# Editing a nanobody against a Chloroflexota N-acetyltransferase

How does a binder grip a surface that is both greasy and acidic? This site on an N-acetyltransferase from a Chloroflexota bacterium mixes hydrophobic side chains with several glutamates and a histidine. Covering the former can help, but covering a charge strips away its water, a cost that a polar partner must repay.

The binder is a nanobody (VHH), and both chains are numbered sequentially. All structures and outcomes here are computational estimates, and none has been measured.

Target sequence: MNDTPGEGPRIVDAPDAGRYEARLDGQLVGFSEYRLRQDRIIFVHTVVLPEFEGRGFGSRLAAGALDDARARGLSVVPRCPFIAAYIRGHPAYADLVSGSAGEGPAQPAVD

Starting nanobody: EVQLVESGGGVVQPGGSLRLSCVASRIDVEDLVIAWYRQTPGNQRDWLATILTGGETHYADSVKGRFTVSRDNAKNTVYLQMNSLRPEDTALYYCRDLYYGYWGQGTLVTVSS

In silico complex, binder last:
């Protein structure tokens, strides 16, 4: 029996737990753990609970978390292999990655 | 690197109980998400139970009420308590770390009359 609602899981920030959560009808289906810094978010682990694997929920979770990071003005450090791979496959998120630009404004001449 | 070692398998009569152990090394088990699976010959591994870092537990319908997953942080161990065992519970049982994807080697449970 398919209990999926019309839109699939909702992706929400759970700052007390330090993670984004994917929830389907209130039930936890996956999460992406992070460490928050002043101007960046470090993704550490991503899990889709085994009973929900194979339904695309990991990708939905990654997209929701990255969209929220962008809306919050955070750069992203993808230590989590799943998030790193997701970004490689979805280049629209590449601009979020901390250190990918490499440099700020031009520096004064230095001897 | 996470290393996982299962133990506690054996031969038991129907209706009996066993407790399986999954000992983690190189990382504190309280910082892992551990799931139990079982496999019969010629079949995929079936998920049974999961324990999250915060202690929340999840169970497959087929074992709910008979199996209990728990964690002892002092021993760096996750347990699977299996009660009311049936011949169809005969399988190779594995623990798996869901953060890094490492599997244990498996421990054999045989339920025979």

At the start, the binder's framework W47 lies against target P50 and E51. In CDR2, L52 meets target F31, while H58 touches target L49 and hydrogen-bonds to E51. In CDR3, L98 covers target V47 and P50, Y99 spans target F31, H45 and V47 and hydrogen-bonds to E33, and Y100 leans on and hydrogen-bonds to target H45.

Each mutant is built on and compared with the incumbent, the top-ranked design up to that point. All edits are in the binder.

## H58R

H58R is expected to enhance affinity. The CDR2 histidine touches target L49 and hydrogen-bonds to E51. Arginine gives up the L49 contact but forms a salt bridge with E51 and a hydrogen bond to the target's L28 backbone. Its reach and positive charge plausibly suit this acidic edge, and the mutant becomes the incumbent.

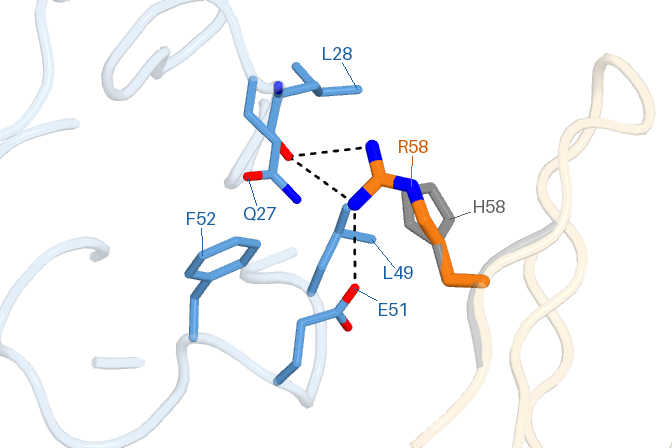
H58R near target L28, L49 and E51, with the old binder overlaid on the new pose (old side chain gray, new orange, target residues blue). Only one of the repeated predictions is pictured each time, with dashes for its possible hydrogen bonds; the text counts only contacts that most of the models share.

## T50L/R58Y/Y99N/Y102I

This mutant ranks far worse, and no reliable binding pose emerges. It removes R58's salt bridge to target E51 and Y99's broad contact with target F31, E33, H45 and V47. Binder T50 only grazes target P50, and Y102 has no lasting contact. The first two losses are plausible causes, but neither is isolated.

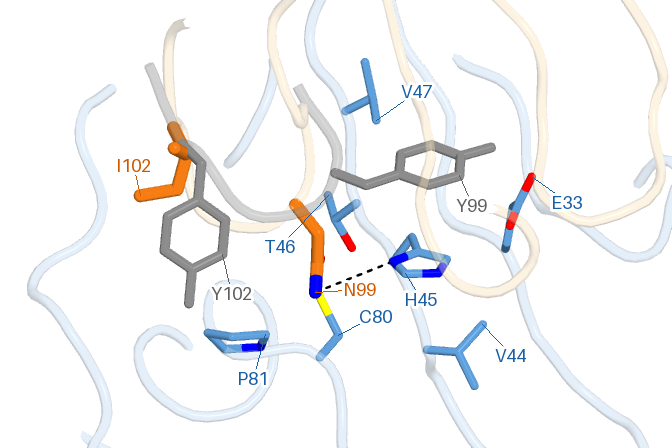
Y99N and Y102I near target E33, H45 and V47.

## G101K

G101K is computed to be unfavorable. The CDR3 glycine has no consistent target contact, whereas lysine hydrogen-bonds to the backbone of target T46. That gain does not explain the result; perhaps the loop benefits from glycine's conformational freedom.

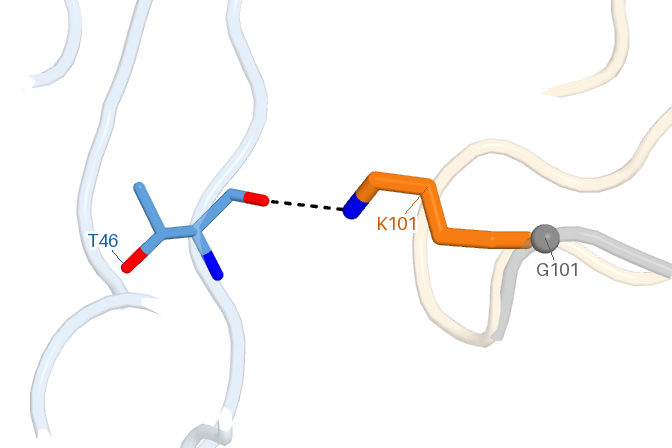
G101K beside target T46.

## Y100E

Y100E ranks worse. Tyrosine both rests against target H45 and hydrogen-bonds to it, while glutamate only brushes it. In this CDR3, the edit seems to trade a useful contact for a poorly paired charge near an acidic surface.

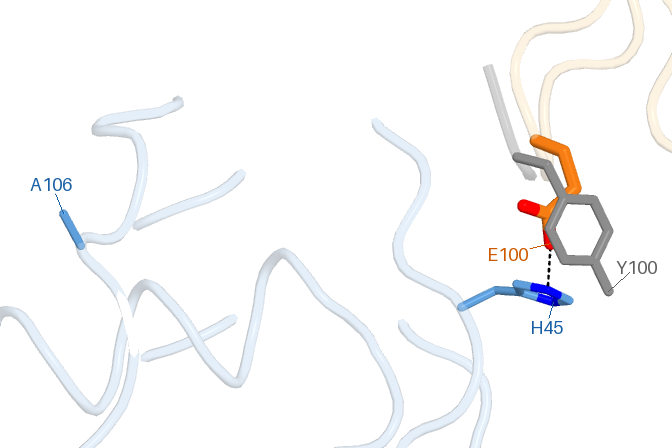
Y100E with target H45 and A106.

## T50K/L52I/Y99K/Y100A

These edits are predicted to be very damaging, and the complex cannot be modelled with confidence. In CDR2, T50 and L52 make only glancing contacts in the incumbent. CDR3 loses both tyrosines that engage target H45, which may matter more, although the effects cannot be separated.

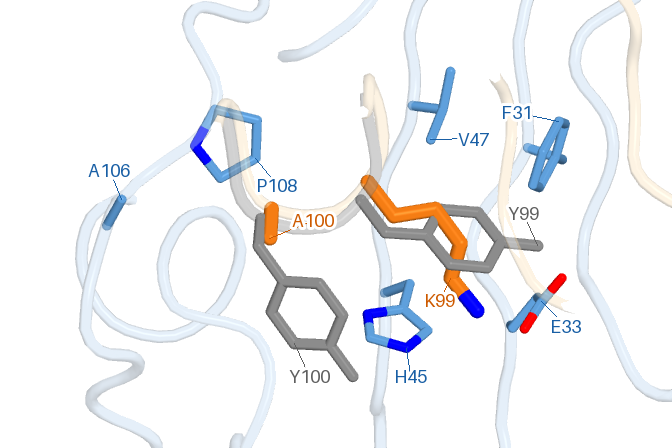
Y99K and Y100A overlaid on the incumbent's pose, near target F31, E33, H45 and V47.

## L52D/R58Y/Y99G/Y100F

The combination ranks far worse and yields no dependable pose. It puts an acid where binder L52 skims target L28 and L49, removes the charge facing target E51, deletes the side chain at 99 and takes the hydroxyl from 100. Any of these could contribute.

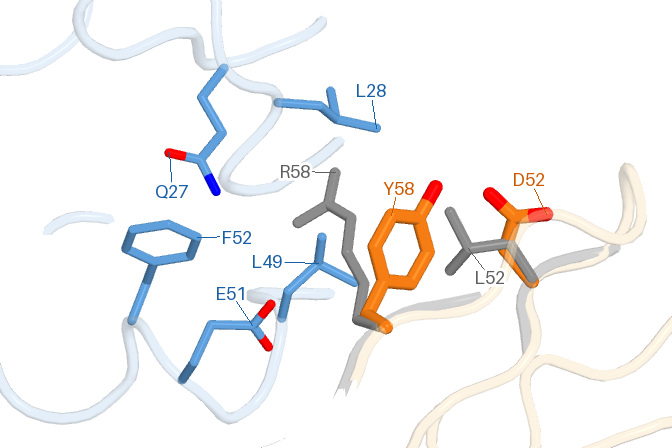
R58Y and L52D overlaid on the incumbent's pose, near target L28, L49 and E51.

## V33F

V33F is expected to reduce affinity sharply. The CDR1 valine lightly touches target F31, and phenylalanine presses against both F31 and L49. Meanwhile, binder L98 and Y99 lose target V47, and Y100 loses its hydrogen bond to target H45. The ring appears to make its own contacts at CDR3's expense.

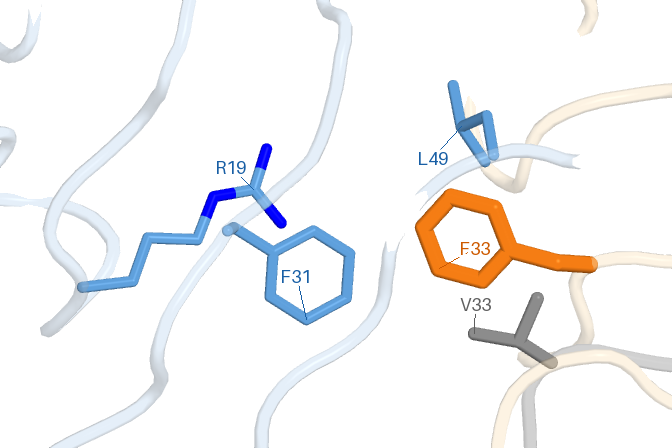
V33F with target R19, F31 and L49.

## L52Y/R96V/Y99F/Y100G

This set is computed to be strongly unfavorable, with no trustworthy pose. It enlarges binder position 52 and removes R96, which sits at the fringe of target E53. It also drops the side chains that hydrogen-bond to target E33 and H45. Retaining a ring at 99 is not enough in this combination.

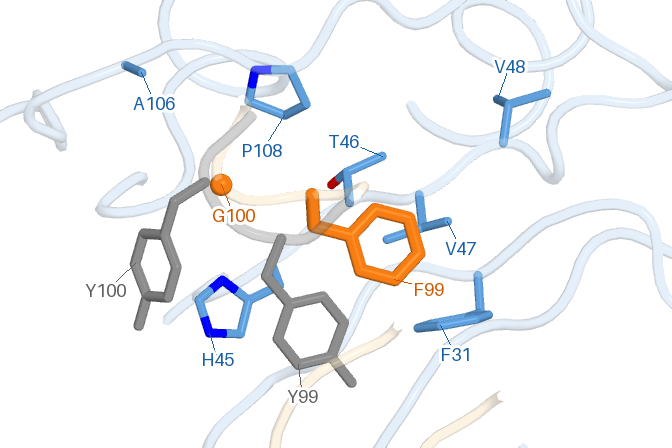
Y99F and Y100G overlaid on the incumbent's pose, near target F31, H45 and V47.

## L52F/R58F/Y100F/Y102F

The phenylalanine-rich mutant ranks far worse, and its placement on the target is uncertain. Phenylalanine side chains cannot reproduce R58's bonds to target L28 and E51 or Y100's hydrogen bond to target H45. Added hydrophobic surface apparently does not compensate, though the edits at 52 and 102 could carry costs of their own.

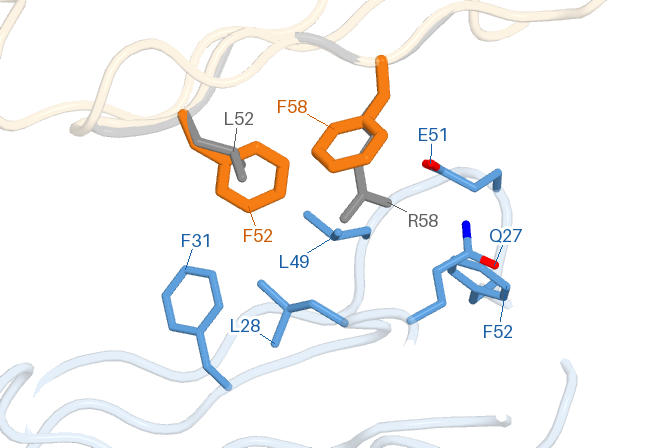
R58F and L52F overlaid on the incumbent's pose, near target L28, F31, L49 and E51.

## Y99R

Y99R is predicted to be highly damaging. Arginine forms a salt bridge with target E33 and makes a backbone hydrogen bond with H45, but tyrosine's close fit against target F31, E33, H45 and V47 disappears. In this setting, the charge pair seems a poor exchange for the ring.

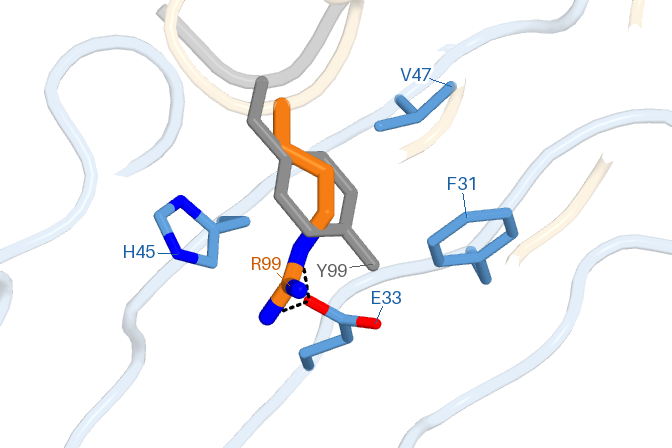
Y99R among target F31, E33, H45 and V47.

## Y100D

Y100D ranks far worse. Tyrosine's contact and hydrogen bond with target H45 vanish, and aspartate finds no stable partner. It is a methylene shorter than glutamate, which still brushed H45, so inadequate reach may explain the larger penalty.

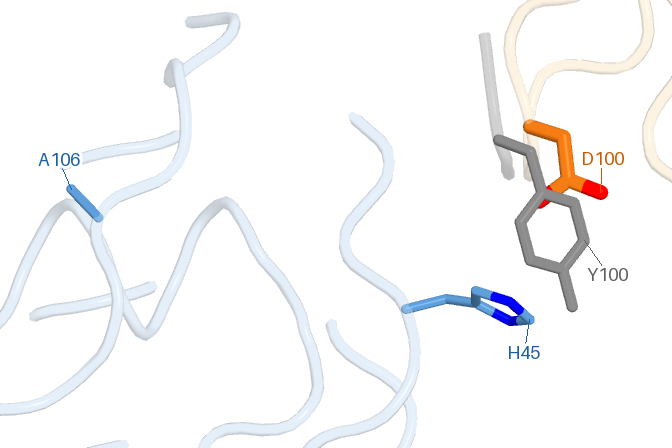
Y100D with target H45 and A106.

## R58I/L98F/Y100W/Y102I

A large loss of affinity is expected here, and no convincing pose is found. Isoleucine cannot preserve R58's salt bridge to target E51, while larger rings replace L98 over target V47 and P50 and Y100 beside target H45. Crowding is possible, but cannot be distinguished from the lost bonds or the edit at 102.

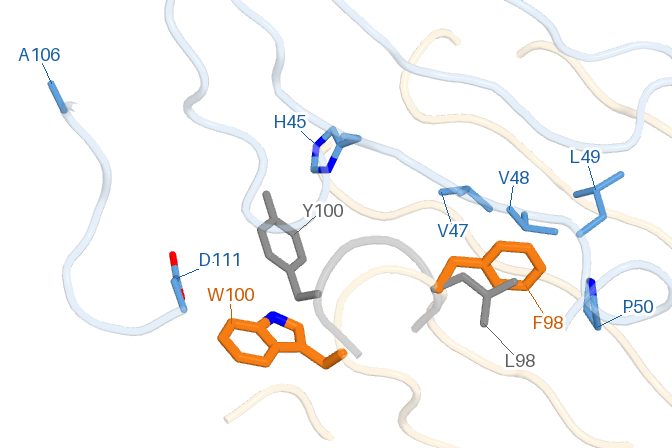
L98F and Y100W near target H45, V47 and P50.

## T53S/G55D/Y99R/Y100E

Together, these edits are predicted to be advantageous. In place of the tyrosines, R99 lies against target E33 and H45 and forms a salt bridge with E33, while E100 hydrogen-bonds to target H45. CDR2 positions 53 and 55 have no persistent target contact before or after, but binder L52 now settles against target L49.

Y99R and Y100E each ranked worse alone, so context matters. The neighboring opposite charges may position one another, or the CDR2 edits may adjust the fit; no mutant separates these possibilities. All four edits pass into the new incumbent.

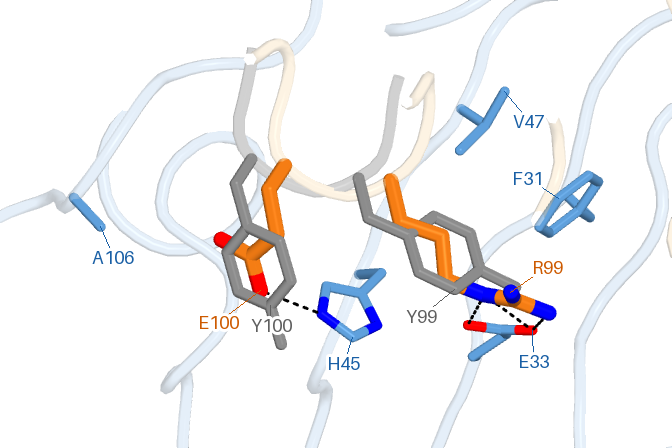
Y99R and Y100E with target F31, E33, H45 and V47.

## A35T/R58Y/L98K/Y102R

Against the updated incumbent, this mutant ranks far worse and lacks a credible pose. It enlarges A35 near target P50, removes R58's salt bridge and replaces Y102, which now rests on target Q107. L98K also puts a charge where leucine covers target V47 and P50, a likely but unisolated cost.

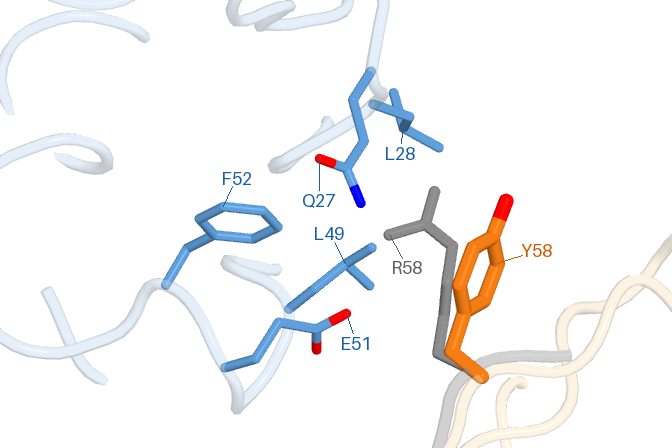
R58Y overlaid on the incumbent's pose, near target L28, L49 and E51.

## A35V

A35V is computed to be very unfavorable, leaving the binding pose unresolved. The CDR1 alanine just reaches target P50. Valine adds only two methyl groups, which suggests little spare room, either at the interface or within the nanobody.

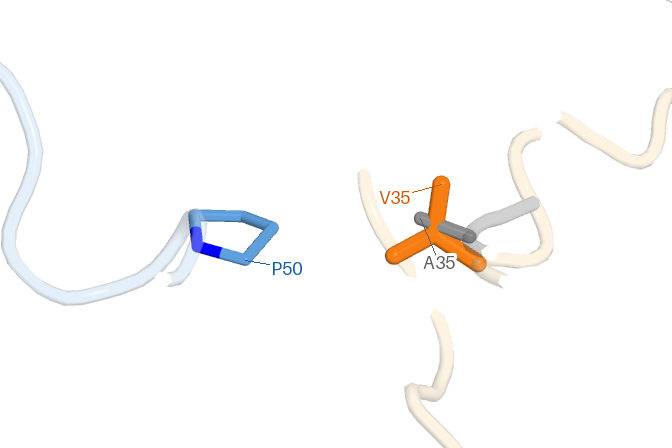
A35V beside target P50.

## L52M/R58M/G101Q/Y102F

These edits are expected to reduce affinity greatly. M52 adds target F31 to leucine's L49 contact, and Q101 lies against target Q107 and A109, where glycine only grazed Q107. However, M58 touches target L49 in place of arginine's bonds to L28 and E51, and F102 loses target Q107. The gains apparently fail to cover the losses.

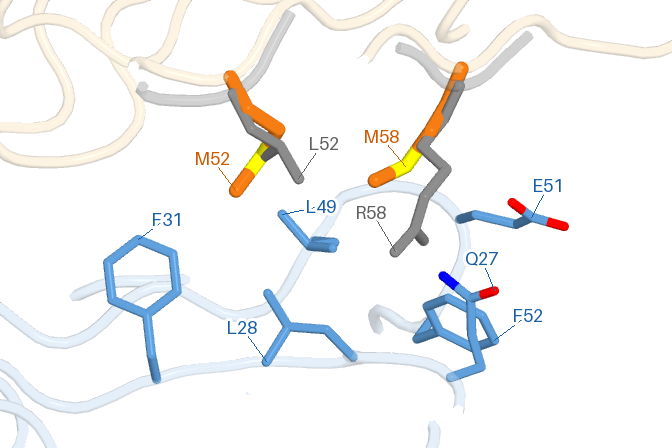
R58M and L52M near target L28, F31, L49 and E51.

## R58S

R58S ranks worse. Serine still hydrogen-bonds to target E51, but the salt bridge, the close packing with E51 and the bond to the target's L28 backbone are gone. As with the original histidine, a hydrogen bond to E51 seems to offer less than arginine's charge and reach.

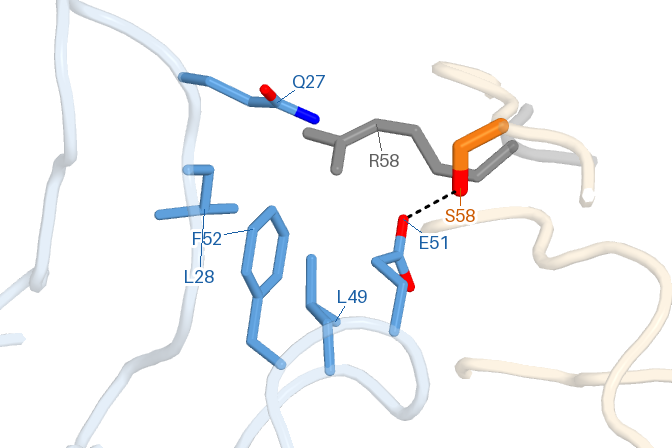
R58S near target L28, L49 and E51.

## V33T

V33T is predicted to be severely damaging. Like valine, threonine grazes target F31; it also skims L49, and binder R99 gains contact with target F31 and V47. These contacts do not explain the drop. One possibility is that a hydroxyl is poorly accommodated in these nonpolar surroundings.

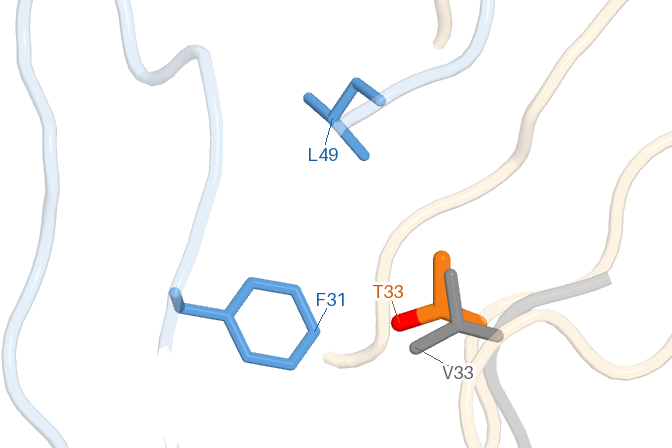
V33T with target F31 and L49.

## R96Y

R96Y ranks far worse. In the incumbent, this CDR3 arginine forms a salt bridge with target E53, whereas tyrosine makes no sustained target contact. Losing that charge pair is the simplest explanation.

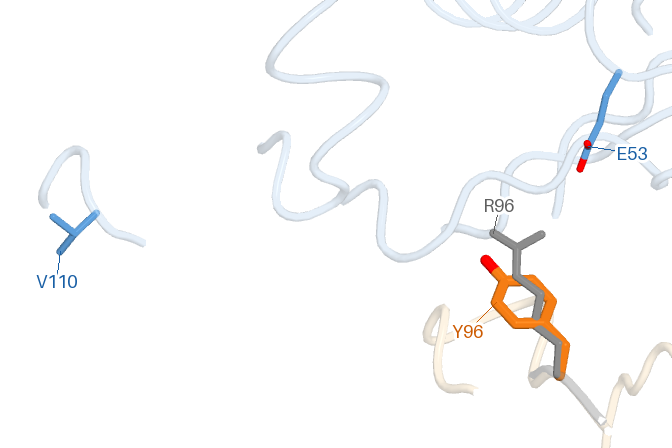
R96Y with target E53 and V110.

## The resulting design and what the target favors

The overall best design carries T53S/G55D/H58R/Y99R/Y100E. It ranks far better than the starting nanobody, and its interface is predicted with confidence.

Final nanobody: EVQLVESGGGVVQPGGSLRLSCVASRIDVEDLVIAWYRQTPGNQRDWLATILSGDETRYADSVKGRFTVSRDNAKNTVYLQMNSLRPEDTALYYCRDLREGYWGQGTLVTVSS

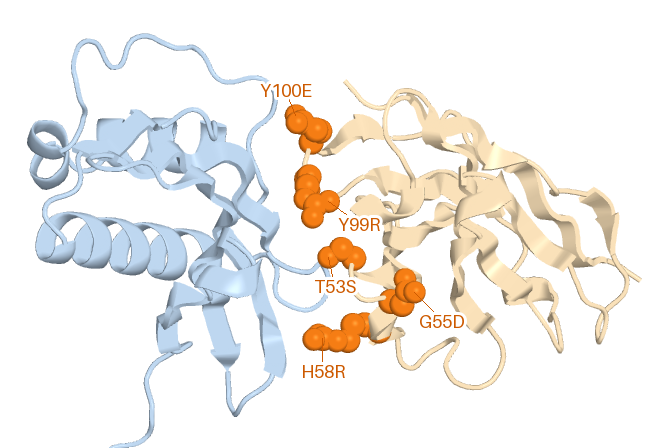
The final complex, with the target pale blue, the binder pale orange and side chains that differ from the start as orange spheres.

The predictions favor long, positive side chains facing the target's glutamates: binder R58 at E51, R96 at E53 and R99 at E33. Single edits support the arginines at 58 and 96. R99 is favored only in the combination with S53, D55 and E100, the last of which hydrogen-bonds to target H45, so those edits are best kept together.

Alongside these charges, the modelled interface has a hydrophobic patch. Binder Y37, W47 and L98 surround target P50, L98 also covers target V47, and binder L52 meets target L49. At the edge, binder Y102 rests on target Q107. These positions were never edited alone, so their ideal side chains are less certain.

Near the patch, the predictions favor small, nonpolar residues, namely binder V33 and A35. They argue against added bulk at either position, a hydroxyl at 33, aspartate at 100 and lysine at 101. They also discourage trading the salt bridges at 58 and 96 for neutral side chains, or accepting a new contact that displaces existing ones.